Mutating a nanobody against a lasso peptide chaperone, step by step

The surface covered here is a patch where the edge of a small β-sheet meets a neighboring helix, so greasy side chains sit beside exposed backbone and a few charged groups. It belongs to a PqqD family chaperone of lasso peptide biosynthesis from Metabacillus fastidiosus, a kind of protein that holds the leader part of a precursor peptide during maturation. The binder is a nanobody, a single antibody domain that makes contact mainly through three loops, CDR1, CDR2 and CDR3. Nothing was tested at the bench: the structures, and every effect on binding described below, are a model's predictions.

Target sequence: MEQILELPLNTQIVRSEGFVASDMDGEKVMMSIANGKYYNLGETGGVIWDFLQSPVSINQIVTKLMSEYDVEERVCREEVLSFLVLLYKEGLVKTNQKEDR

Starting nanobody sequence: QVQLQESGGGSVQPGGSLTLSCAASGYSIVFFDMGWFRQAPGKENEGVAAIDAFGGTTTYADSVKGRFTISRDNAKDTVYLRMNSLKPEDTAIYYCASRNVIDRRPGEYKYWGQGTQVTVSS

The predicted pose of the binder on its target:
Amino acid sequence: MEQILELPLNTQIVRSEGFVASDMDGEKVMMSIANGKYYNLGETGGVIWDFLQSPVSINQIVTKLMSEYDVEERVCREEVLSFLVLLYKEGLVKTNQKEDR
Amino acid sequence: QVQLQESGGGSVQPGGSLTLSCAASGYSIVFFDMGWFRQAPGKENEGVAAIDAFGGTTTYADSVKGRFTISRDNAKDTVYLRMNSLKPEDTAIYYCASRNVIDRRPGEYKYWGQGTQVTVSS
Repeated sequence: MEQILELPLNTQIVRSEGFVASDMDGEKVMMSIANGKYYNLGETGGVIWDFLQSPVSINQIVTKLMSEYDVEERVCREEVLSFLVLLYKEGLVKTNQKEDR
Repeated sequence: QVQLQESGGGSVQPGGSLTLSCAASGYSIVFFDMGWFRQAPGKENEGVAAIDAFGGTTTYADSVKGRFTISRDNAKDTVYLRMNSLKPEDTAIYYCASRNVIDRRPGEYKYWGQGTQVTVSS
């Protein structure tokens, strides 16, 4: 039995609190304050992370990346969606779909 | 600091089995495609098996299909290569490598382990 969390394209996404970020050789490296778990978001992931300091939708992220990189929209959308789902499952970002509290 | 450390190599007779492990220290593998590569003496590096970060799709070199199995355990930040029916041609240094899912380039993995020797001989 499998339930996959979906992120509708207009969902507002913003980074979660509780992580420390550093840029290392052009890559965004993150550590969870709560458990010391360590993440490397890569170069493009770092750019996306910076967009997420304010709520943005998946469509807005794709538009911004296509303005900065020479990439096909379909490929960009697929990769961004996959990356954001992984961030959400790991707790690095939150959405307006979360319950209050 | 990203570090990958392979283990489980050794010597085995033809037809034997080994399981290699690759532990990521200092970072989660959640955002990374993971792969195993090997280099025999005097030969170029070749891809052996890969498992993607999203969905867990696996791929294998033709020379190892049906004999090798790649798997990942994100909770332990570890990737495995189960090698069965080993042949002398499998003798090589085996490397674990990773690439971030959002920074893909064809044929390029950015982070590499130091390697573990597998020797298959009588």

Numbering runs sequentially along each chain, not by an antibody scheme. In the starting model, CDR1 placed Phe31 among the target's Tyr39, Leu41, Phe83, Leu86 and Leu87, with Tyr27 against Tyr38. CDR2 set Phe54 against Ser82, Val85 and Leu86. CDR3 supplied Ile102, which touched Thr44, Ile48, Glu79 and Phe83, and a polar group: Asn100, Asp103, Lys110 and Tyr111. Each step below altered the incumbent, meaning the best design so far, and a variant replaced it only if it ranked higher.

The first step combined Phe31Tyr/Asp103Tyr/Tyr111Trp. The variant ranked far lower, and the incumbent stayed. Before the change, the binder's Phe31 filled a greasy pocket, Asp103 hydrogen-bonded to the backbone of Glu43 and Thr44 and to the Thr44 side chain, and Tyr111 hydrogen-bonded to Glu27 and Asn40. The model could not place the variant with confidence, so its new contacts are unknown. Losing the acid at 103 may have hurt, but the three mutations cannot be separated.

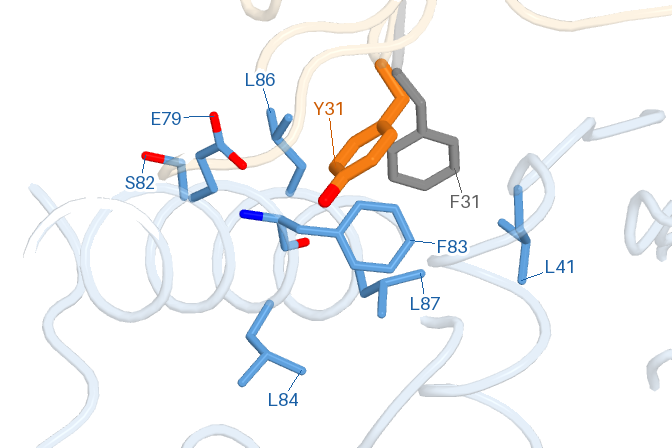
Phe31Tyr from the first step, laid onto the earlier design's pose, with the old side chain gray, the new one orange and target residues including Leu41, Phe83 and Leu86 blue. Dashes in these pictures mark polar contacts in a single prediction; the description keeps to bonds found in a majority of the models.

The next step tried Phe54Tyr/Gly55Leu/Lys110Tyr. It ranked level with the incumbent, which was kept. Tyr54 still touched Ser82 and Val85, exchanging Leu86 for Ile4, and Leu55 also reached Ile4 where glycine had made no steady contact. At the other end, Tyr110 lost the salt bridge that Lys110 had formed with the target's Glu27. The added nonpolar contact may have offset the lost charge pair.

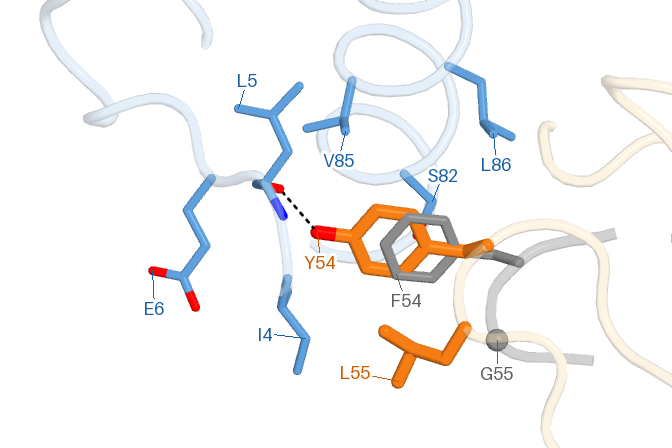
Phe54Tyr and Gly55Leu near the target's Ile4, Ser82, Val85 and Leu86.

Ile102Val came next, on its own. The calculation saw practically no difference, and the incumbent stayed. Ile102, in CDR3, had touched Thr44, Ile48, Glu79 and Phe83; the slightly shorter valine kept all of these but Ile48. Both side chains are branched and nonpolar, which probably explains why the swap mattered so little.

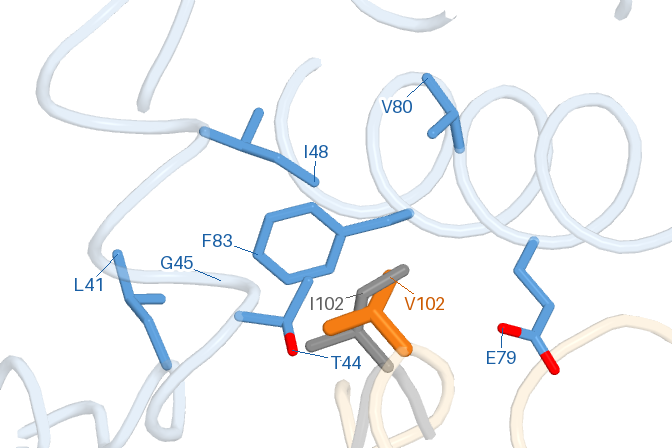
Ile102Val beside the target's Thr44, Ile48, Glu79 and Phe83.

A second triple followed: Phe31Val/Ile102Ser/Asp103Tyr. It was strongly disfavored by the calculation and was dropped. Again no trustworthy placement emerged, so only the old contacts can be described: the broad greasy contact of Phe31, the mixed one of Ile102 and the hydrogen bonds of Asp103. Valine is smaller than phenylalanine and serine is polar where isoleucine was not, so lost nonpolar contact is a likely factor, though no single mutation can be blamed.

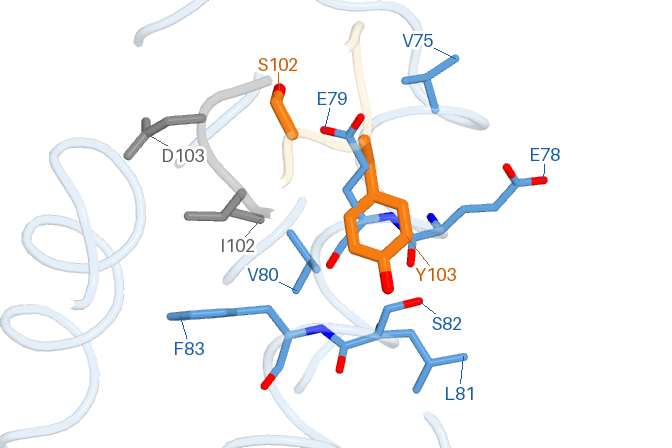
Ile102Ser and Asp103Tyr, laid onto the earlier design's pose, near the target's Glu79, Ser82 and Phe83.

Tyr27Trp, in CDR1, was then made alone. The modelled interface improved greatly, and the mutation was carried forward. Tyr27 had rested only on the target's Tyr38; Trp27 spread over Val29, Tyr38, Tyr39 and Asn40. Nearby, Gln1 gained a hydrogen bond to Asn40, Gly26 paired backbone to backbone with Tyr38, and Phe31 reached Leu92. The larger aromatic surface of tryptophan plausibly suits this tyrosine-rich strand.

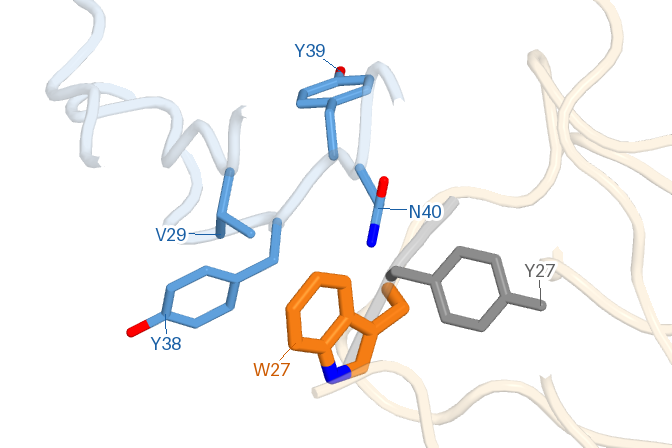
Tyr27Trp against the target's Val29, Tyr38, Tyr39 and Asn40.

With Trp27 in place, Ile102Gln was tested. The variant ranked lower, and the incumbent held. Gln102 kept Thr44 and Phe83 and met Gly45, but lost Ile48 and Glu79. Its neighbors suffered too: Asp103 gave up its hydrogen bonds to Thr44 and came close to Glu27, which carries the same charge, while Asn100 lost its bond to the backbone of Leu41. A polar amide is probably a poor replacement for a greasy side chain here.

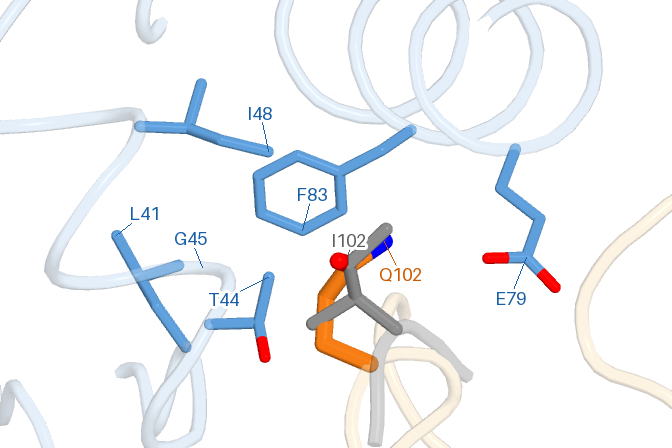
Ile102Gln near the target's Thr44, Gly45, Ile48, Glu79 and Phe83.

Phe54Tyr returned, this time as a single mutation. It was favored by the calculation and became part of the incumbent. In CDR2, Tyr54 kept Ser82 and Leu86 but lost Val85; elsewhere, Asn100 settled against Gly42 and Ile102 let go of Ile48. The contacts do not clearly account for the gain, since position 54 itself touched fewer residues than before.

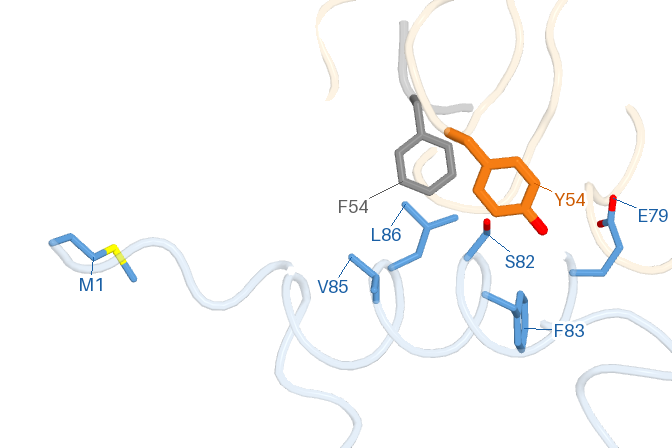
Phe54Tyr beside the target's Ser82, Val85 and Leu86.

The following step joined Trp27Tyr/Tyr54Phe/Gly107Thr, the first two restoring starting residues. The modelled interface deteriorated badly, and the incumbent was retained. Tyr27 still touched the same four residues as Trp27, and Phe54 even added Ile4 and Val85. Position 107 had no steady contact either way. What disappeared lay around the start of the chain and CDR1: the Gln1 bond to Asn40, the Gly26 pairing with Tyr38 and the contact of Ser28 with Lys37. Less aromatic surface at 27 may have loosened this region, but the share of each mutation is unknown.

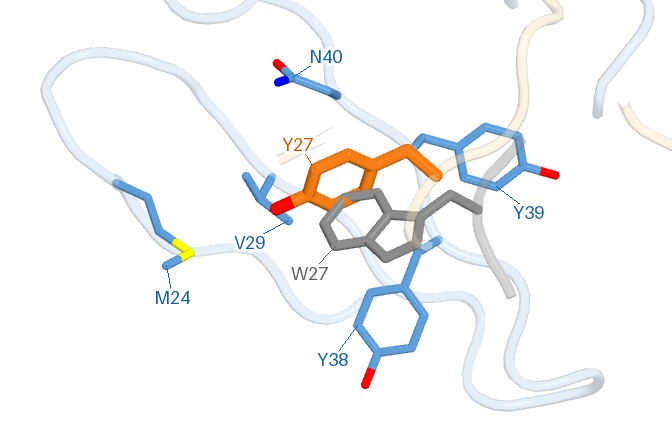
Trp27Tyr against the target's Val29, Tyr38, Tyr39 and Asn40.

Next came Phe31Leu/Ala53Leu/Asp103Ala. This variant ranked far below the incumbent and was set aside. Leu31 kept Leu41, Phe83, Leu86 and Leu87 but lost Tyr39 and Leu92. Leu53 made firmer contact with Leu86 than alanine had. Ala103 lost every hydrogen bond the aspartate side chain had made to Glu43 and Thr44, leaving only a bond from its own backbone to Glu79. Alanine cannot replace those side-chain bonds, a likely part of the penalty, but the mutations were not tested apart.

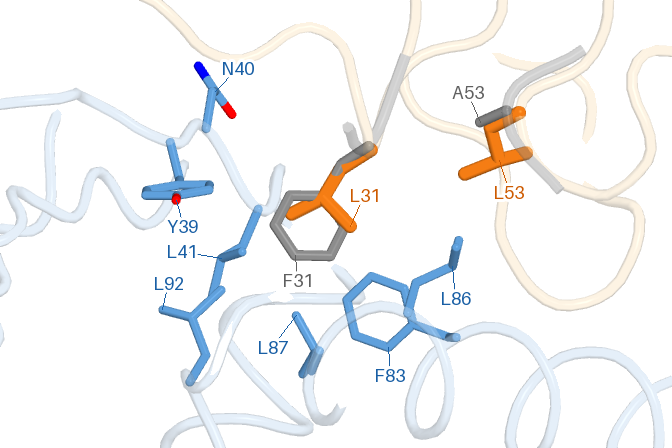
Phe31Leu and Ala53Leu among the target's Tyr39, Leu41, Phe83, Leu86, Leu87 and Leu92.

Asp52Thr/Val101Ala/Arg104Phe was the next combination. It ranked higher, and all three mutations were carried forward. Position 52 had no steady contact before or after, and Ala101 gave up the contact Val101 had made with Phe83. Arg104 had touched nothing steadily, whereas Phe104 lay against Thr44, Leu65, Tyr69, Val71, Cys76 and Glu79, with a hydrogen bond from its backbone to Thr44. Asp103 lost its contacts with Gly42 and Glu43. The new aromatic contact is the most visible candidate for the gain, though the step does not isolate it.

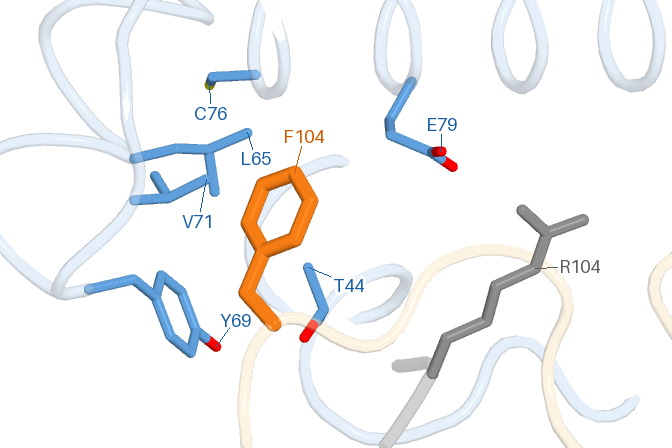
Arg104Phe, with the old binder laid onto the new pose, near the target's Leu65, Tyr69, Val71 and Cys76.

Tyr111Leu was tried alone, near the end of CDR3. It was disfavored by the calculation, and the incumbent stayed. Tyr111 had hydrogen-bonded to Glu27 and Asn40; Leu111 made no steady contact. The bonds of Gln1 to Asn40 and Gly26 to Tyr38 went as well, along with the contact between Ser28 and Lys37. Leucine has no polar group with which to replace the lost tyrosine bonds, which fits the result.

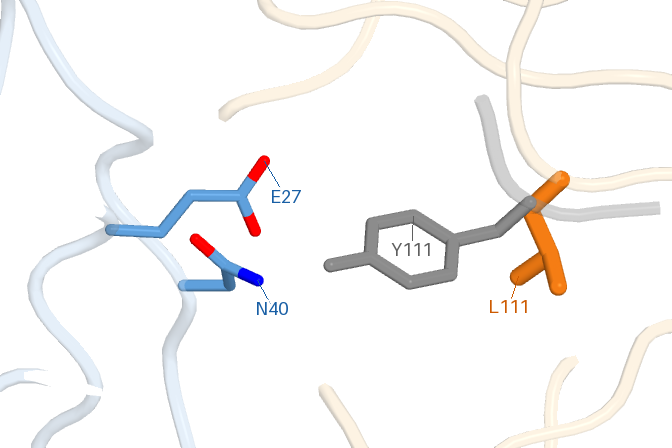
Tyr111Leu beside the target's Glu27 and Asn40.

Tyr54Leu returned to CDR2. The variant ranked lower and was not kept. Tyr54 by now touched Ser82, Val85 and Leu86; Leu54 held Ser82 and Leu86 but lost Val85, and Trp27 lost Asn40. The flat aromatic ring of tyrosine may cover this patch better than leucine does.

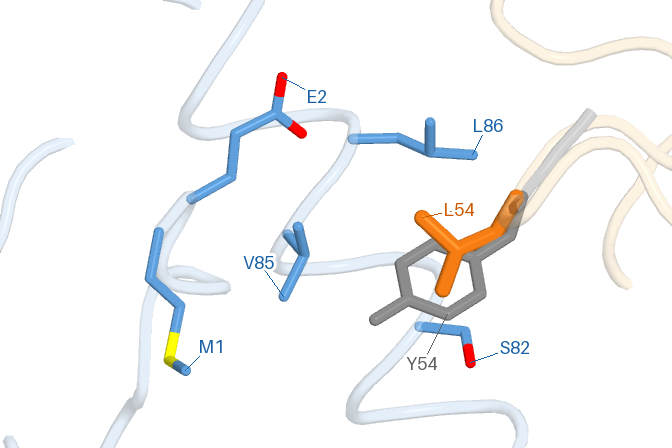
Tyr54Leu near the target's Ser82, Val85 and Leu86.

Lys110Tyr was then examined alone. It made no real difference to the ranking, so the incumbent stood. The salt bridge from Lys110 to Glu27 vanished, and Tyr110 found no steady partner. Arg105 also exchanged its salt bridge with Glu43 for looser contact and left Tyr69. One inference is that these charge pairs, exposed to water, contribute little to predicted binding.

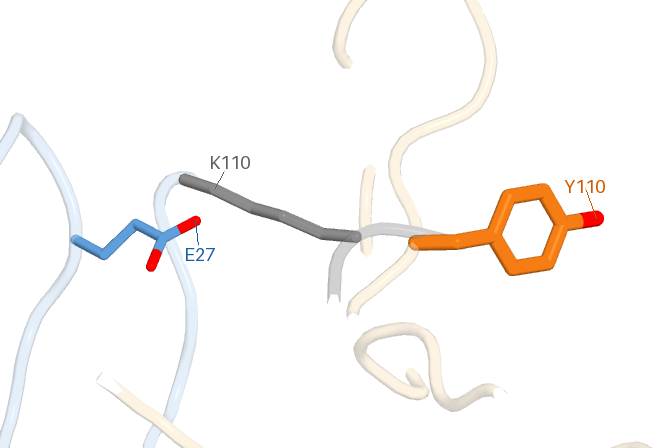
Lys110Tyr beside the target's Glu27.

Lys110Arg probed the same position while keeping its charge. The prediction was again a near tie, and the incumbent was kept. Arg110 touched Glu27 and formed a salt bridge with it, just as lysine had. One positive side chain simply stood in for another.

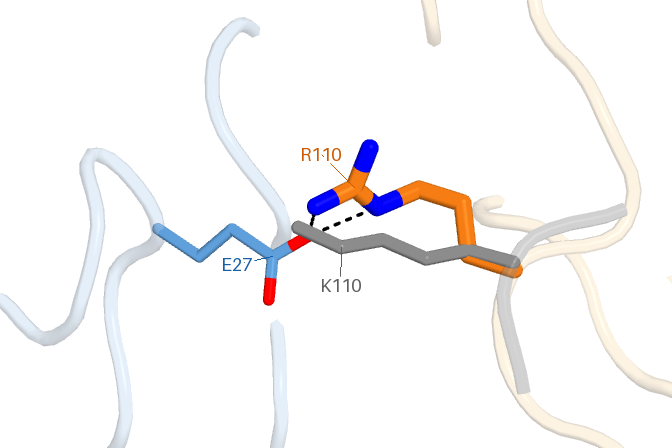
Lys110Arg beside the target's Glu27.

Asn100Arg, in CDR3, followed. The modelled interface deteriorated severely, and the mutation was rejected. Asn100 had hydrogen-bonded to both the backbone and the side chain of Asn40. Arg100 instead formed a salt bridge with Glu27 and touched Gly42, while Phe104 lost its backbone bond to Thr44 and Arg105 left Tyr69. The long, charged side chain was probably too bulky for a place that suited a small amide.

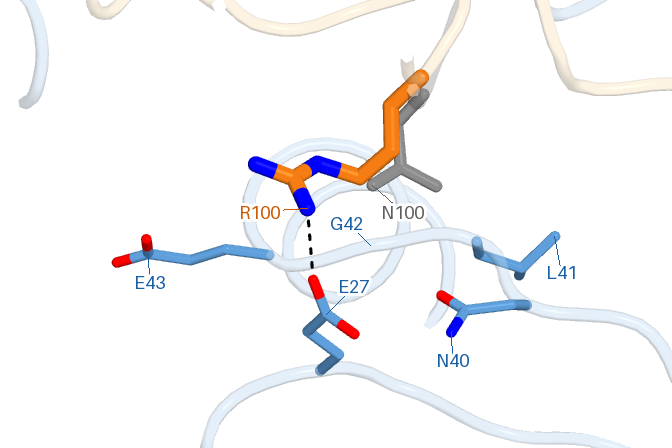
Asn100Arg near the target's Glu27, Asn40, Leu41 and Gly42.

Ile102Tyr was the last mutation examined. It ranked lower, leaving the incumbent in place. Tyr102 kept Phe83 and gained Ser82 and Leu86, but lost Thr44, Glu79 and Val80. Asn100 exchanged its bond to the Asn40 side chain for one to the backbone of Leu41, and Asp103 regained bonds to the backbone of Glu43 and Thr44. Those gains did not compensate, perhaps because the larger, partly polar ring fits this spot less well.

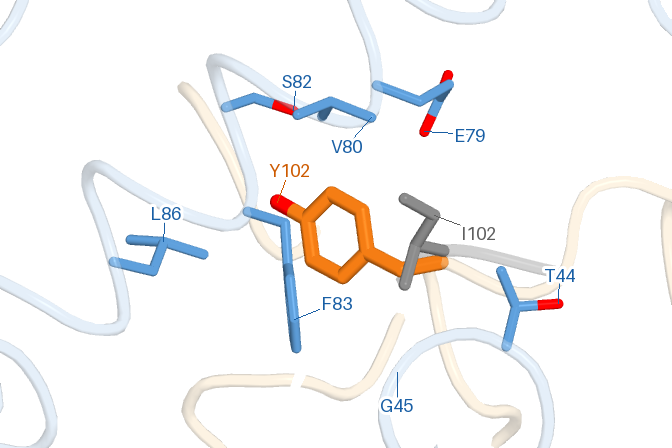
Ile102Tyr near the target's Thr44, Glu79, Val80, Ser82, Phe83 and Leu86.

The best design overall was therefore the incumbent left by the Asp52Thr/Val101Ala/Arg104Phe step, which also carries Tyr27Trp and Phe54Tyr. It ranked far above the starting nanobody, and its pose was predicted with confidence. Whether it binds in reality remains unknown.

Final nanobody sequence: QVQLQESGGGSVQPGGSLTLSCAASGWSIVFFDMGWFRQAPGKENEGVAAITAYGGTTTYADSVKGRFTISRDNAKDTVYLRMNSLKPEDTAIYYCASRNAIDFRPGEYKYWGQGTQVTVSS

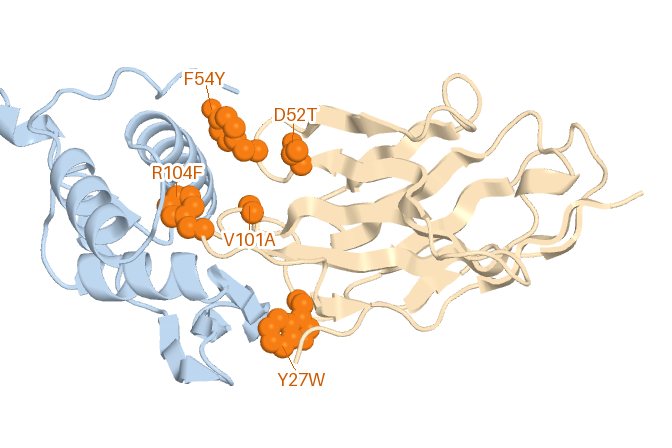
The whole final complex, with the target pale blue, the binder pale orange and the side chains that differ from the start shown as orange spheres.

Taken together, the predictions favor a binder that lays broad aromatic surface on this target and places a few small polar groups precisely. Position 27 is the clearest case: tryptophan against Val29, Tyr38, Tyr39 and Asn40 was strongly preferred to tyrosine. Position 54 favored tyrosine over phenylalanine and leucine near Ser82 and Leu86, although its gain over phenylalanine was not explained by contacts. Position 102 wants a medium-sized, branched, nonpolar side chain near Thr44, Glu79 and Phe83; isoleucine and valine were equivalent, while glutamine and tyrosine ranked lower.

Among the polar positions, asparagine at 100 suited Asn40, and tyrosine at 111 served Glu27 and Asn40. Position 110 was tolerant, so its salt bridge with Glu27 appears dispensable. Phenylalanine at 104 looks valuable over Leu65, Tyr69 and Val71, but it arrived with two other mutations. Phe31 and Asp103 deserve caution: every variant that changed them ranked far lower, yet they were always changed together. The predictions advise against a long charged side chain at 100, a polar one at 102, and any swap that removes tyrosine's hydrogen bonds at 111.